The target is the bacterial nucleoid-associated protein HY791_11775.

Target sequence: MNIQEMLRQAQRLKAKIEQKQKELAAQTVEGSSGGGMVVVTATLGRDITAVKIEKEVVNPEDVEMLQDLIVAATNQALLRAKEAMDAEMQKVAPGIGGLPAGLL

Starting antibody Fv, with each chain numbered sequentially: VH: QVQLVESGPALVKPTQTLTLTCSFSGFSLSDPDIGVSWIRQPPGKALEWLALIESFNFKGYSSSLKTRLTISKDTSKSQVVLTMTNMDPVDTATYYCARETSDRDEPLRELDLWGRGTLVTVSS VL: QPVLTQPPSASGTPGQRVTISCSGSSSNSGFLSVSWYQQVPGTAPKLLIYGDDNRASGVPDRFSGSKSATSASLAISGLQSEDEADYYCAALFLSKGFQTVFGGGTKLTVL

Predicted complex (target, then binder):
Amino acid sequence: MNIQEMLRQAQRLKAKIEQKQKELAAQTVEGSSGGGMVVVTATLGRDITAVKIEKEVVNPEDVEMLQDLIVAATNQALLRAKEAMDAEMQKVAPGIGGLPAGLL
Amino acid sequence: QVQLVESGPALVKPTQTLTLTCSFSGFSLSDPDIGVSWIRQPPGKALEWLALIESFNFKGYSSSLKTRLTISKDTSKSQVVLTMTNMDPVDTATYYCARETSDRDEPLRELDLWGRGTLVTVSS
Amino acid sequence: QPVLTQPPSASGTPGQRVTISCSGSSSNSGFLSVSWYQQVPGTAPKLLIYGDDNRASGVPDRFSGSKSATSASLAISGLQSEDEADYYCAALFLSKGFQTVFGGGTKLTVL
């Protein structure tokens, strides 16, 4: 395989990856904390699209508990989004982690 | 097999810090619907809830014991650790760890799986 | 510290219906998500009821739970000798941080 043919294959792989990421980016996952007292929805593109907060944890005298619940649920949603995207990308391009990022 | 097993010292002297480890199998704290709690029971007395930890480090503590308790986890080892400072003979109890589960559709909290417990005696 | 109150004892004869009460404060930050546990002497507790009125897997349908704003109840119909145990209610309280609180327990005797 010559260098020009290798570059064409890298360009085709890049286009396939970009198209798949675009297709997946609107799918969603959830993170939760406090037994569902806070639930955060994230896209696989890692945009936060919803926060559901149960009234029982909304207390002006204990804002710190609510903040801790939101942080935990948000970090979980973002990690799950990353894991879901990585799993779907592994199906499209096994071994993509071996390619230099500069070629894509 | 889904299970939890408590481990730690059987005997502690007053003022010492107690360290208990909950080792579990068949589930993971990477699951957001799962937490691990500690509960104790003095001989012949009622259950007393102590603390909770969830997968992304949200924690709850008994308000009466909060200053004495620290809960932490090591997800890769499937372990949860409880420390309790300044032990006293009244802290003599069987200590349990238990799985706390919930349902995202309704905020439910239940202790659906318990370890067998470990007796900790604080000598006077 | 929030408190859940149970009667210290209850009794019945085989075949009867027995209820065990659990009383707590009526704040919107407490007495949430009531659960019930059975503890046979010398063993760890076992979950019976969660979310006020849902039976745990493998629990006979003669066990049932109910809840109002300040009170919860465990009912055992068709009482059997193996139902002799200690029974605990528990609930979530949020007024002083995120915590579960157990009741004092009820010793059920089957006569």
């Amino acid at each position: 395989m010559n260098i020009q043919e290798m570059l064409r294959q890298a360009q085709r792989l890049k286009a396939k990856i970009e198209q798949k990421q675009k297709e997946l980016a609107a799918q969603t996952v959830e993170g939760s904390s406090g037994g569902g007292m806070v639930v955060v929805t994230a896209t696989l593109g890692r945009d936060i699209t919803a926060v559901k907060i149960e009234k029982e944890v909304v207390n002006p005298e204990d804002v710190e508990m609510l903040q801790d619940l939101i942080v935990a649920a948000t970090n979980q949603a973002l990690l799950r989004a990353k894991e879901a995207m990585d799993a779907e990308m592994q199906k499209v391009a096994p071994g993509i982690g071996g390619l230099p990022a500069g070629l894509l | 097999q889904v299970q939890l097993v408590e481990s730690g010292p059987a005997l502690v002297k007053p003022t010492q810090t107690l360290t208990l480890t909950c080792s579990f199998s068949g589930f993971s704290l990477s699951d957001p619907d799962i937490g691990v709690s500690w509960i104790r029971q003095p001989p012949g007395k009622a259950l007393e809830w102590l603390a909770l930890i969830e997968s992304f480090n949200f924690k709850g503590y008994s308000s009466s014991l909060k200053t004495r308790l620290t809960i932490s986890k090591d997800t890769s080892k499937s372990q949860v650790v409880l420390t309790m400072t300044n032990m006293d003979p009244v802290d003599t109890a069987t200590y349990y760890c238990a799985r706390e589960t919930s349902d995202r559709d309704e905020p439910l909290r239940e202790l659906d799986l318990w370890g067998r417990g470990t007796l900790v005696t604080v000598s006077s | 510290q929030p408190v859940l109150t149970q009667p210290p004892s209850a009794s019945g004869t085989p075949g009867q219906r027995v209820t065990i009460s659990c009383s707590g404060s009526s704040s919107n930050s407490g007495f949430l998500s009531v659960s019930w546990y059975q503890q046979v002497p010398g063993t760890a507790p076992k979950l019976l009821i969660y979310g006020d009125d849902n039976r745990a897997s493998g629990v006979p349908d003669r066990f049932s739970g109910s809840k109002s704003a300040t009170s919860a109840s465990l009912a055992i119909s068709g009482l059997q000798s193996e139902d002799e145990a200690d029974y605990y209610c528990a609930a979530l309280f949020l007024s002083k941080g995120f915590q579960t609180v157990f009741g004092g327990g009820t010793k059920l005797t089957v006569l």

All structures and binding effects described here are computed predictions, not measurements.

## Variant 1: light L94Y

The light L94Y mutation causes a large drop in predicted affinity relative to the starting design, the first running best. Leu94, in CDR-L3, rests against a mostly hydrophobic patch formed by target Met37, Glu56, Val57 and Met65. With tyrosine, the complex cannot be modelled reliably. The long, rigid ring is probably too bulky for this patch, and Leu94 stays.

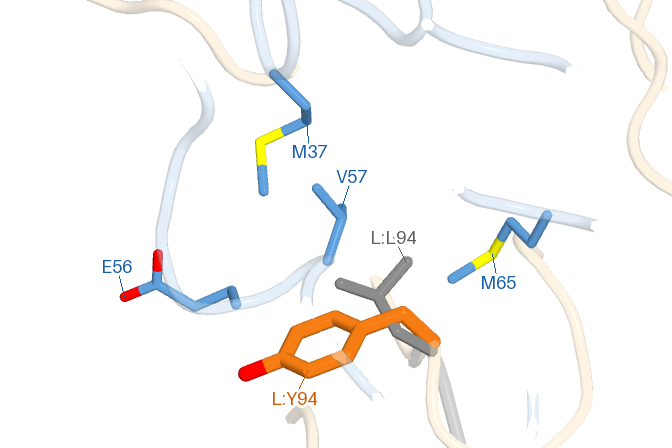
Light L94Y beside target Met37, Glu56, Val57 and Met65, with the old side chain gray, the new one orange and target residues blue. The close-ups each come from a single predicted structure, whose polar contacts are dashed; only those that persist from model to model count as bonds in the text.

## Variant 2: heavy F56T

Next to the running best, the heavy F56T variant is predicted to bind about equally well. Phe56, in CDR-H2, lies along a target helix, covering Ala72, Asn75, Gln76 and Leu79. The smaller threonine reaches only Ala72 and Gln76. Elsewhere, heavy Glu54 settles against target Gly34, and the backbone of light Gly97 hydrogen-bonds to target Asp62. These gains may offset the loss, or the ring may contribute little. Phe56 is retained.

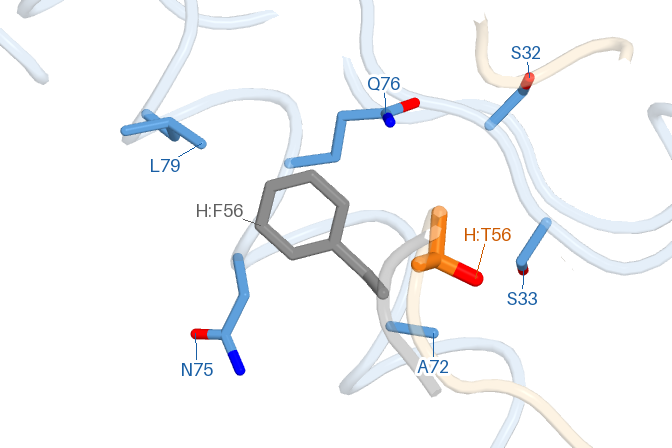
Heavy F56T near target Ala72, Asn75, Gln76 and Leu79.

## Variant 3: heavy F56Q

With heavy F56Q, the binder may well hold the target much as before. Glutamine keeps the contacts with target Ala72, Asn75 and Gln76, gives up Leu79, and adds a hydrogen bond to Gln76. This partly polar helix face appears to accept an amide as readily as a ring. The running best is unchanged.

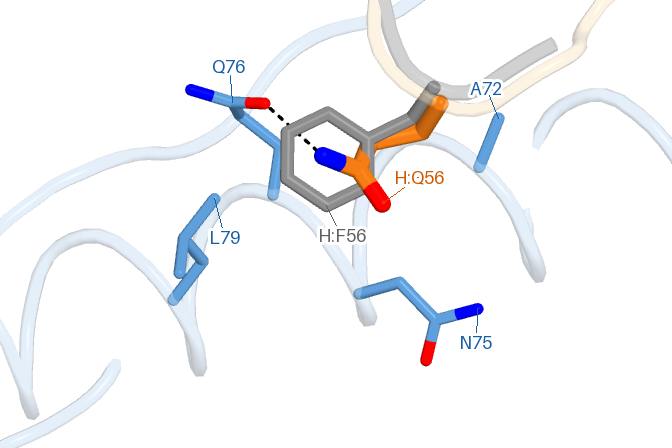
Heavy F56Q with target Ala72, Asn75, Gln76 and Leu79.

## Variant 4: heavy F58W

If heavy F58W is tested, it should come out far behind the running best. Phe58, also in CDR-H2, sits between target loop residue Gly34 and the helical residues Met65, Asp68 and Leu69. Tryptophan leaves the binding geometry uncertain. A likely explanation is that the space between loop and helix fits a phenyl ring but not the wider indole. Phe58 stays.

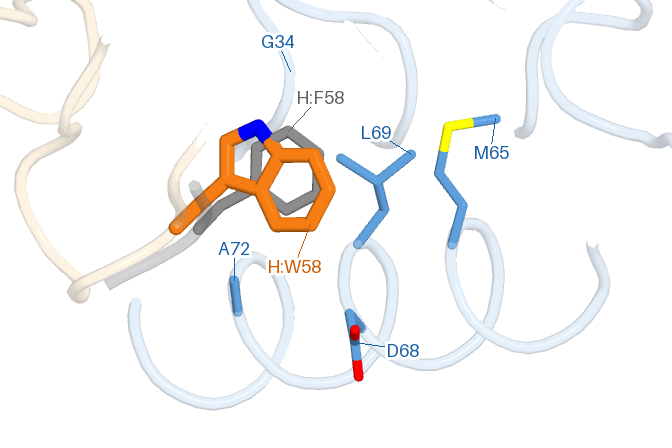
Heavy F58W among target Gly34, Met65, Asp68, Leu69 and Ala72.

## Variant 5: light G97M

For the light G97M variant, the predicted strength of binding shrinks sharply. Gly97, in CDR-L3, only grazes target Asp62 and Met65, and no dependable arrangement of the complex emerges with methionine. Such slight contact does not make a position free to change: glycine permits backbone angles and close approaches that other residues resist, and either could matter here. Gly97 is kept.

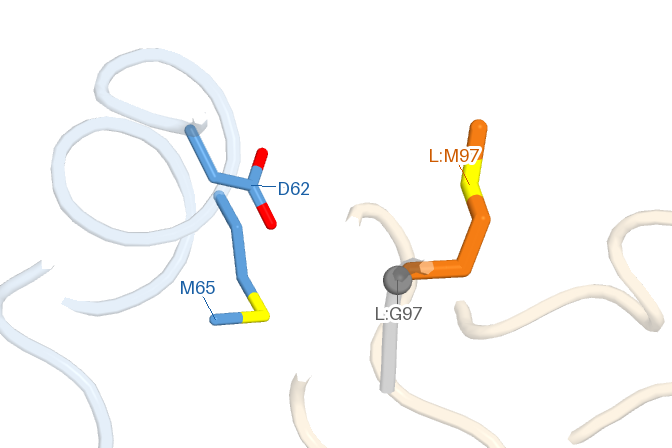
Light G97M near target Asp62 and Met65.

## Variant 6: heavy R109N and light S29L

Together, heavy R109N and light S29L probably impair binding severely. Arg109, in CDR-H3, leans on target Gly35, while Ser29, in CDR-L1, brushes target Glu56. Neither replacement keeps a consistent contact with the target. Asparagine may be too short to reach the glycine loop, but the effects of the mutations cannot be separated. Neither is carried forward.

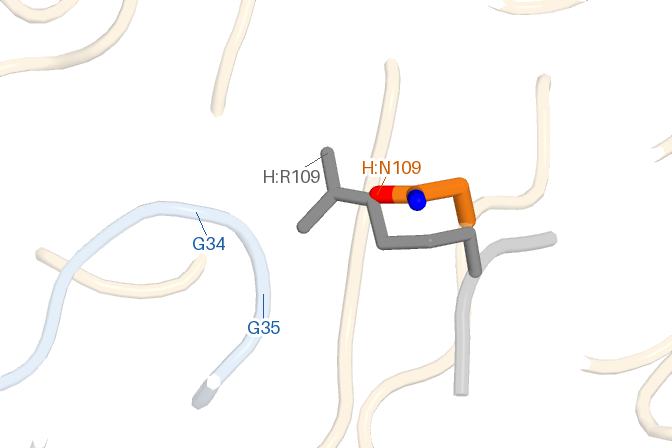
Heavy R109N beside target Gly34 and Gly35.

## Variant 7: heavy P32L and F58Y

Combining heavy P32L with heavy F58Y greatly decreases predicted affinity relative to the running best. Pro32, in CDR-H1, contacts target Gln76 and Arg80, and Phe58 occupies the site between Gly34 and the helix. The variant cannot be placed on the target with confidence. Losing proline may loosen CDR-H1, or the tyrosine hydroxyl may crowd a site that also seems intolerant of tryptophan. Both mutations are dropped.

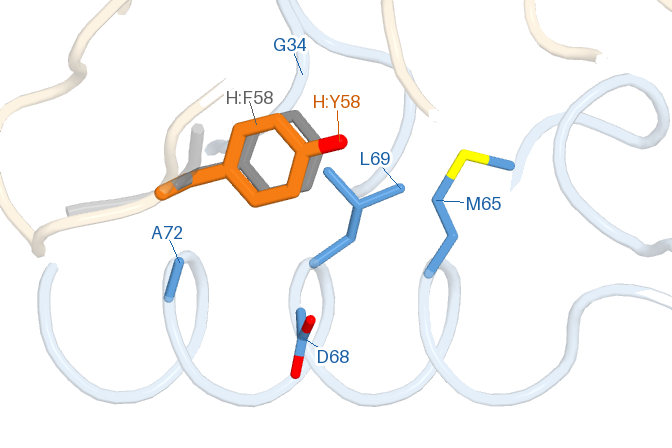
Heavy F58Y among target Gly34, Met65, Asp68, Leu69 and Ala72.

## Variant 8: light L94V

Next to the running best, the light L94V variant is predicted to bind the target better. Valine keeps leucine's contacts with target Glu56 and Val57 but no longer reaches Met37 or Met65. Meanwhile, heavy Leu108 in CDR-H3 gains a backbone-to-backbone hydrogen bond with target Gly35. A compact hydrophobic side chain may let the neighboring loops settle differently, so that less contact at one position improves the overall fit. This variant becomes the running best.

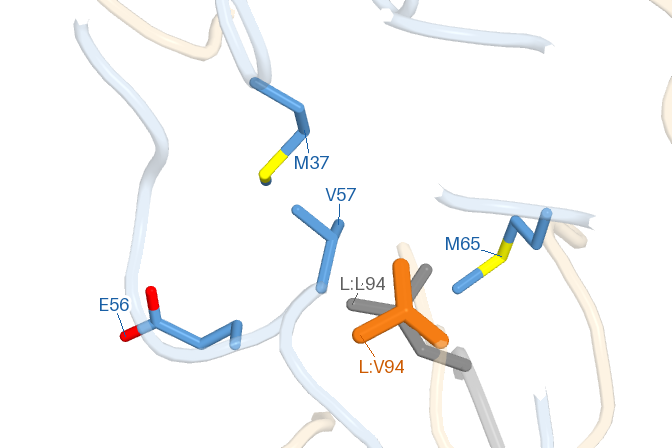
Light L94V beside target Met37, Glu56, Val57 and Met65.

## Variant 9: light G97R

With light G97R, the binder may well bind the target far less avidly. Where glycine scarcely meets target Asp62 and Met65, arginine forms a salt bridge with Asp62, and the backbone of light Ser95 gains a hydrogen bond to target Asn59. However, the bond between heavy Leu108 and target Gly35 disappears. As with methionine, replacing glycine seems to disturb the fit, at a cost that charge pairing does not repay. Gly97 stays.

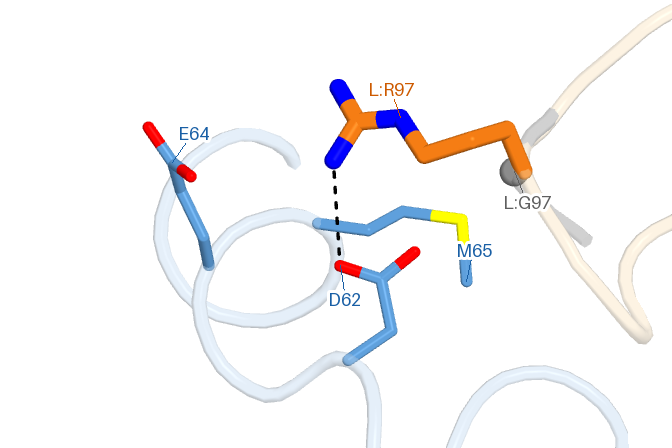
Light G97R near target Asp62, Glu64 and Met65.

## Variant 10: light G97K and F98Y

If light G97K and F98Y are tested together, the variant should come out behind the running best. Lys97 replaces glycine's faint contacts with a salt bridge to target Asp62. Next door in CDR-L3, Tyr98 keeps phenylalanine's contact with target Gly34, hydrogen-bonds to its backbone, and also meets Met65. These favorable-looking contacts do not explain the decline. Loss of glycine is a plausible cause, given the methionine and arginine variants, but the tyrosine's effect is not isolated. Neither mutation is kept.

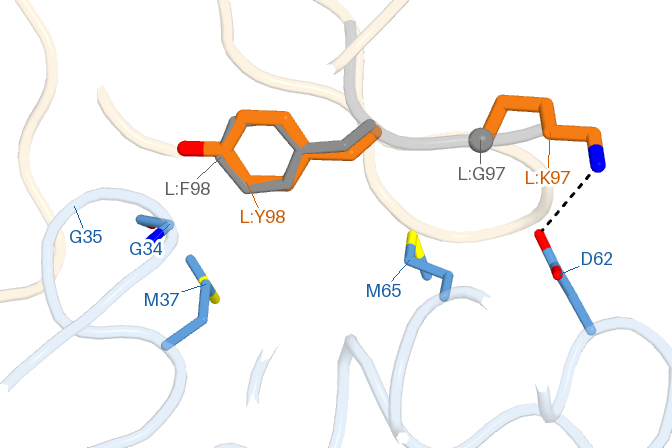
Light G97K and F98Y with target Gly34, Gly35, Met37, Asp62 and Met65.

## Variant 11: heavy P107L and light V94L

For the variant with heavy P107L and light V94L, the predicted strength of binding grows. In CDR-H3, Pro107 touches target Met37, whereas Leu107 lies against Gly36 and Glu54. The restored light Leu94 contacts target Met37, Glu56 and Met65, in place of valine's Glu56 and Val57.

Heavy Arg109 gains a hydrogen bond to the backbone of target Gly34, and the light Gly97 backbone gains one to target Asp62. Lost are the heavy Pro32 backbone bond to target Gln76, the heavy Asp33 salt bridge with target Arg80, and the heavy Ser102 contact with target Gly35.

This variant becomes the running best. Because V94L undoes the earlier mutation, P107L alone accounts for the predicted gain over the starting design, perhaps by letting CDR-H3 fit the glycine loop more closely. Whether Leu107 would do better alongside Val94 is unknown.

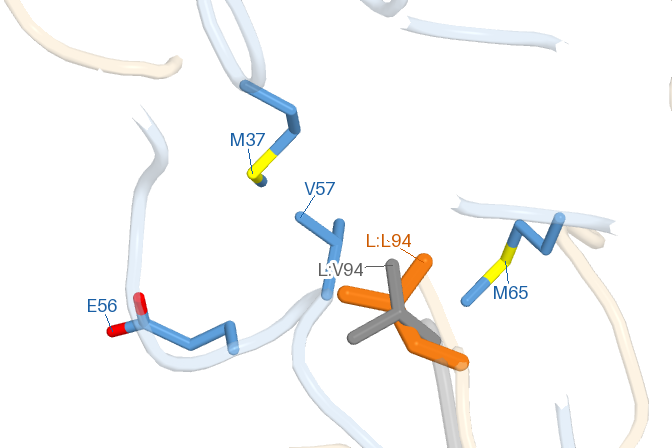
Light V94L beside target Met37, Glu56, Val57 and Met65.

## Variant 12: heavy T101L and light D52E

Heavy T101L and light D52E together probably make little difference to binding. Neither heavy position 101, in CDR-H3, nor light position 52, in CDR-L2, engages the target consistently before or after mutation. Added hydrophobic surface and a longer acidic side chain presumably find no partner. The running best is unchanged.

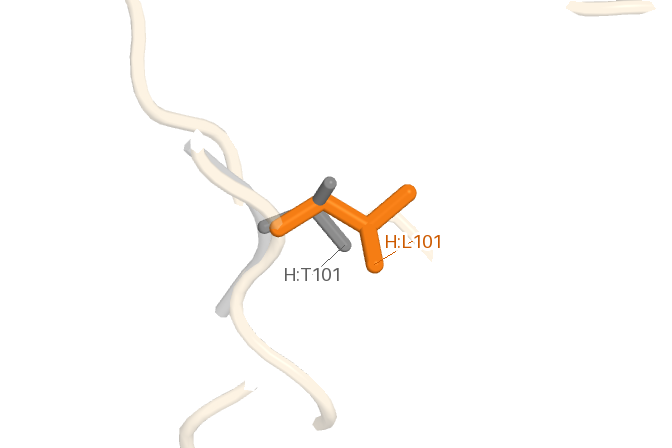
Heavy T101L, with no target residue close enough to be drawn.

## Variant 13: heavy L107A and light L94N

With heavy L107A and light L94N, predicted affinity falls far below that of the running best. Leu107 contacts target Gly36 and Glu54, and Leu94 contacts target Met37, Glu56 and Met65; without them, the model yields no trustworthy complex. Alanine removes most of one hydrophobic side chain, while asparagine brings a polar amide to a methionine-rich patch. Either could be responsible, and both leucines stay.

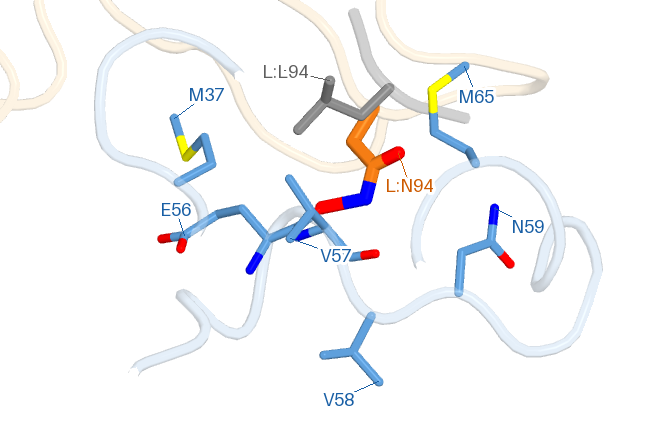
Light L94N near target Met37, Glu56, Val57 and Met65.

## Variant 14: heavy F56M and light N28D

Next to the running best, the variant with heavy F56M and light N28D is expected to bind about equally well. Met56 preserves phenylalanine's contacts with target Ala72, Asn75 and Gln76 but misses Leu79, again suggesting a tolerant position. In CDR-L1, Asn28 skims target Lys55 and Glu56, and Asp28 skims only Glu56, probably too lightly for the added charge to matter. Neither mutation is adopted.

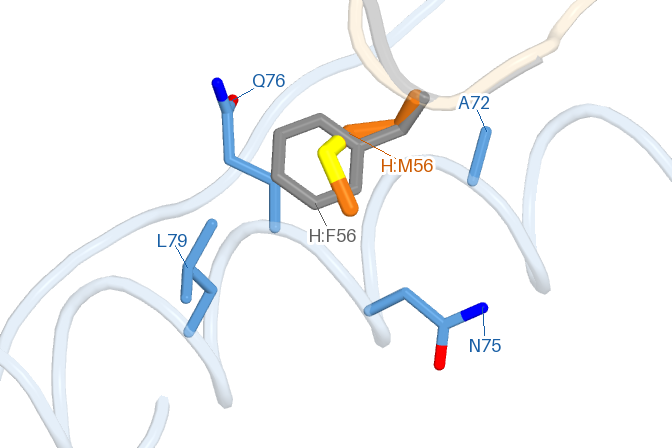
Heavy F56M with target Ala72, Asn75, Gln76 and Leu79.

## Variant 15: heavy F58V and light S95Q

With heavy F58V and light S95Q, the binder may well bind the target much less avidly. Val58 retains target Leu69 but loses phenylalanine's contacts with Gly34, Met65 and Asp68. In CDR-L3, Gln95 makes a backbone hydrogen bond to target Asn59, which serine only approaches, and light Phe98 gains contact with target Met37. An underfilled site at heavy position 58 is the likelier cause, although S95Q may contribute. Both mutations are discarded.

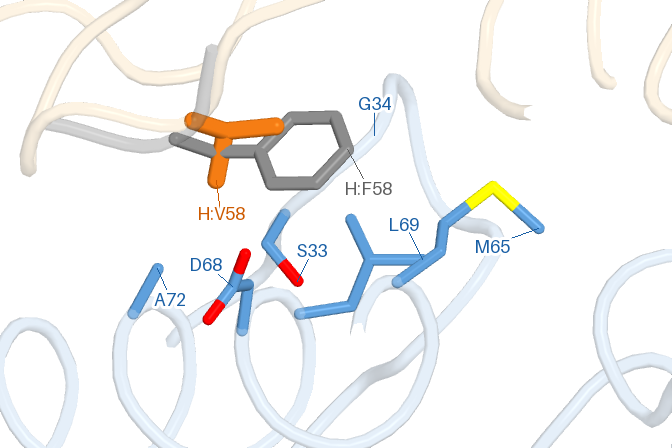
Heavy F58V among target Gly34, Met65, Asp68, Leu69 and Ala72.

## What the target favors

The overall best is variant 11, which differs from the starting design only by heavy P107L. It is predicted to bind better than the start, with moderate confidence in the modelled interface.

Final sequence: VH: QVQLVESGPALVKPTQTLTLTCSFSGFSLSDPDIGVSWIRQPPGKALEWLALIESFNFKGYSSSLKTRLTISKDTSKSQVVLTMTNMDPVDTATYYCARETSDRDELLRELDLWGRGTLVTVSS VL: QPVLTQPPSASGTPGQRVTISCSGSSSNSGFLSVSWYQQVPGTAPKLLIYGDDNRASGVPDRFSGSKSATSASLAISGLQSEDEADYYCAALFLSKGFQTVFGGGTKLTVL

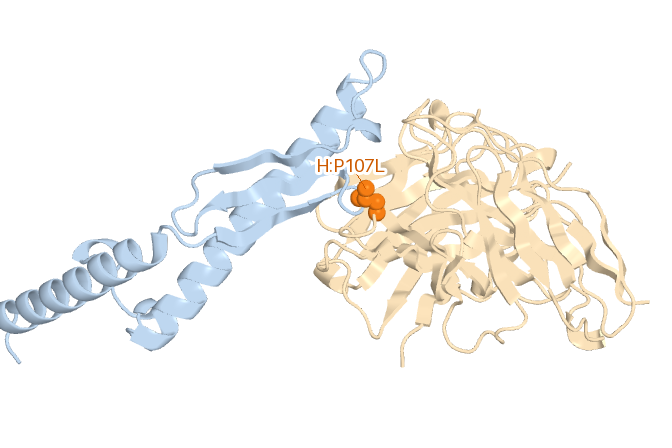
The final complex, with the target pale blue, the binder pale orange and the side chain that differs from the start shown as orange spheres.

The predictions favor a close fit around the target's Gly34–Gly36 loop and the nearby Met37, Met65 and Leu69. Heavy position 58 does best with phenylalanine; every variant with a larger or smaller residue there fares far worse, although only tryptophan is tried alone. Light position 94 suits a modest aliphatic side chain, leucine or valine. Heavy position 107 favors leucine over proline when light Leu94 is present. Around these, heavy Glu54 and Arg109 hydrogen-bond to the backbone of target Gly34, and light Phe98 covers Gly34 and Met65.

Heavy position 56 is permissive, accepting aromatic, aliphatic or polar side chains against the target helix without a clear predicted gain. Light position 97, by contrast, favors glycine. The predictions argue against long side chains there, even those that pair with target Asp62, and against bulkier rings at heavy position 58 or light position 94.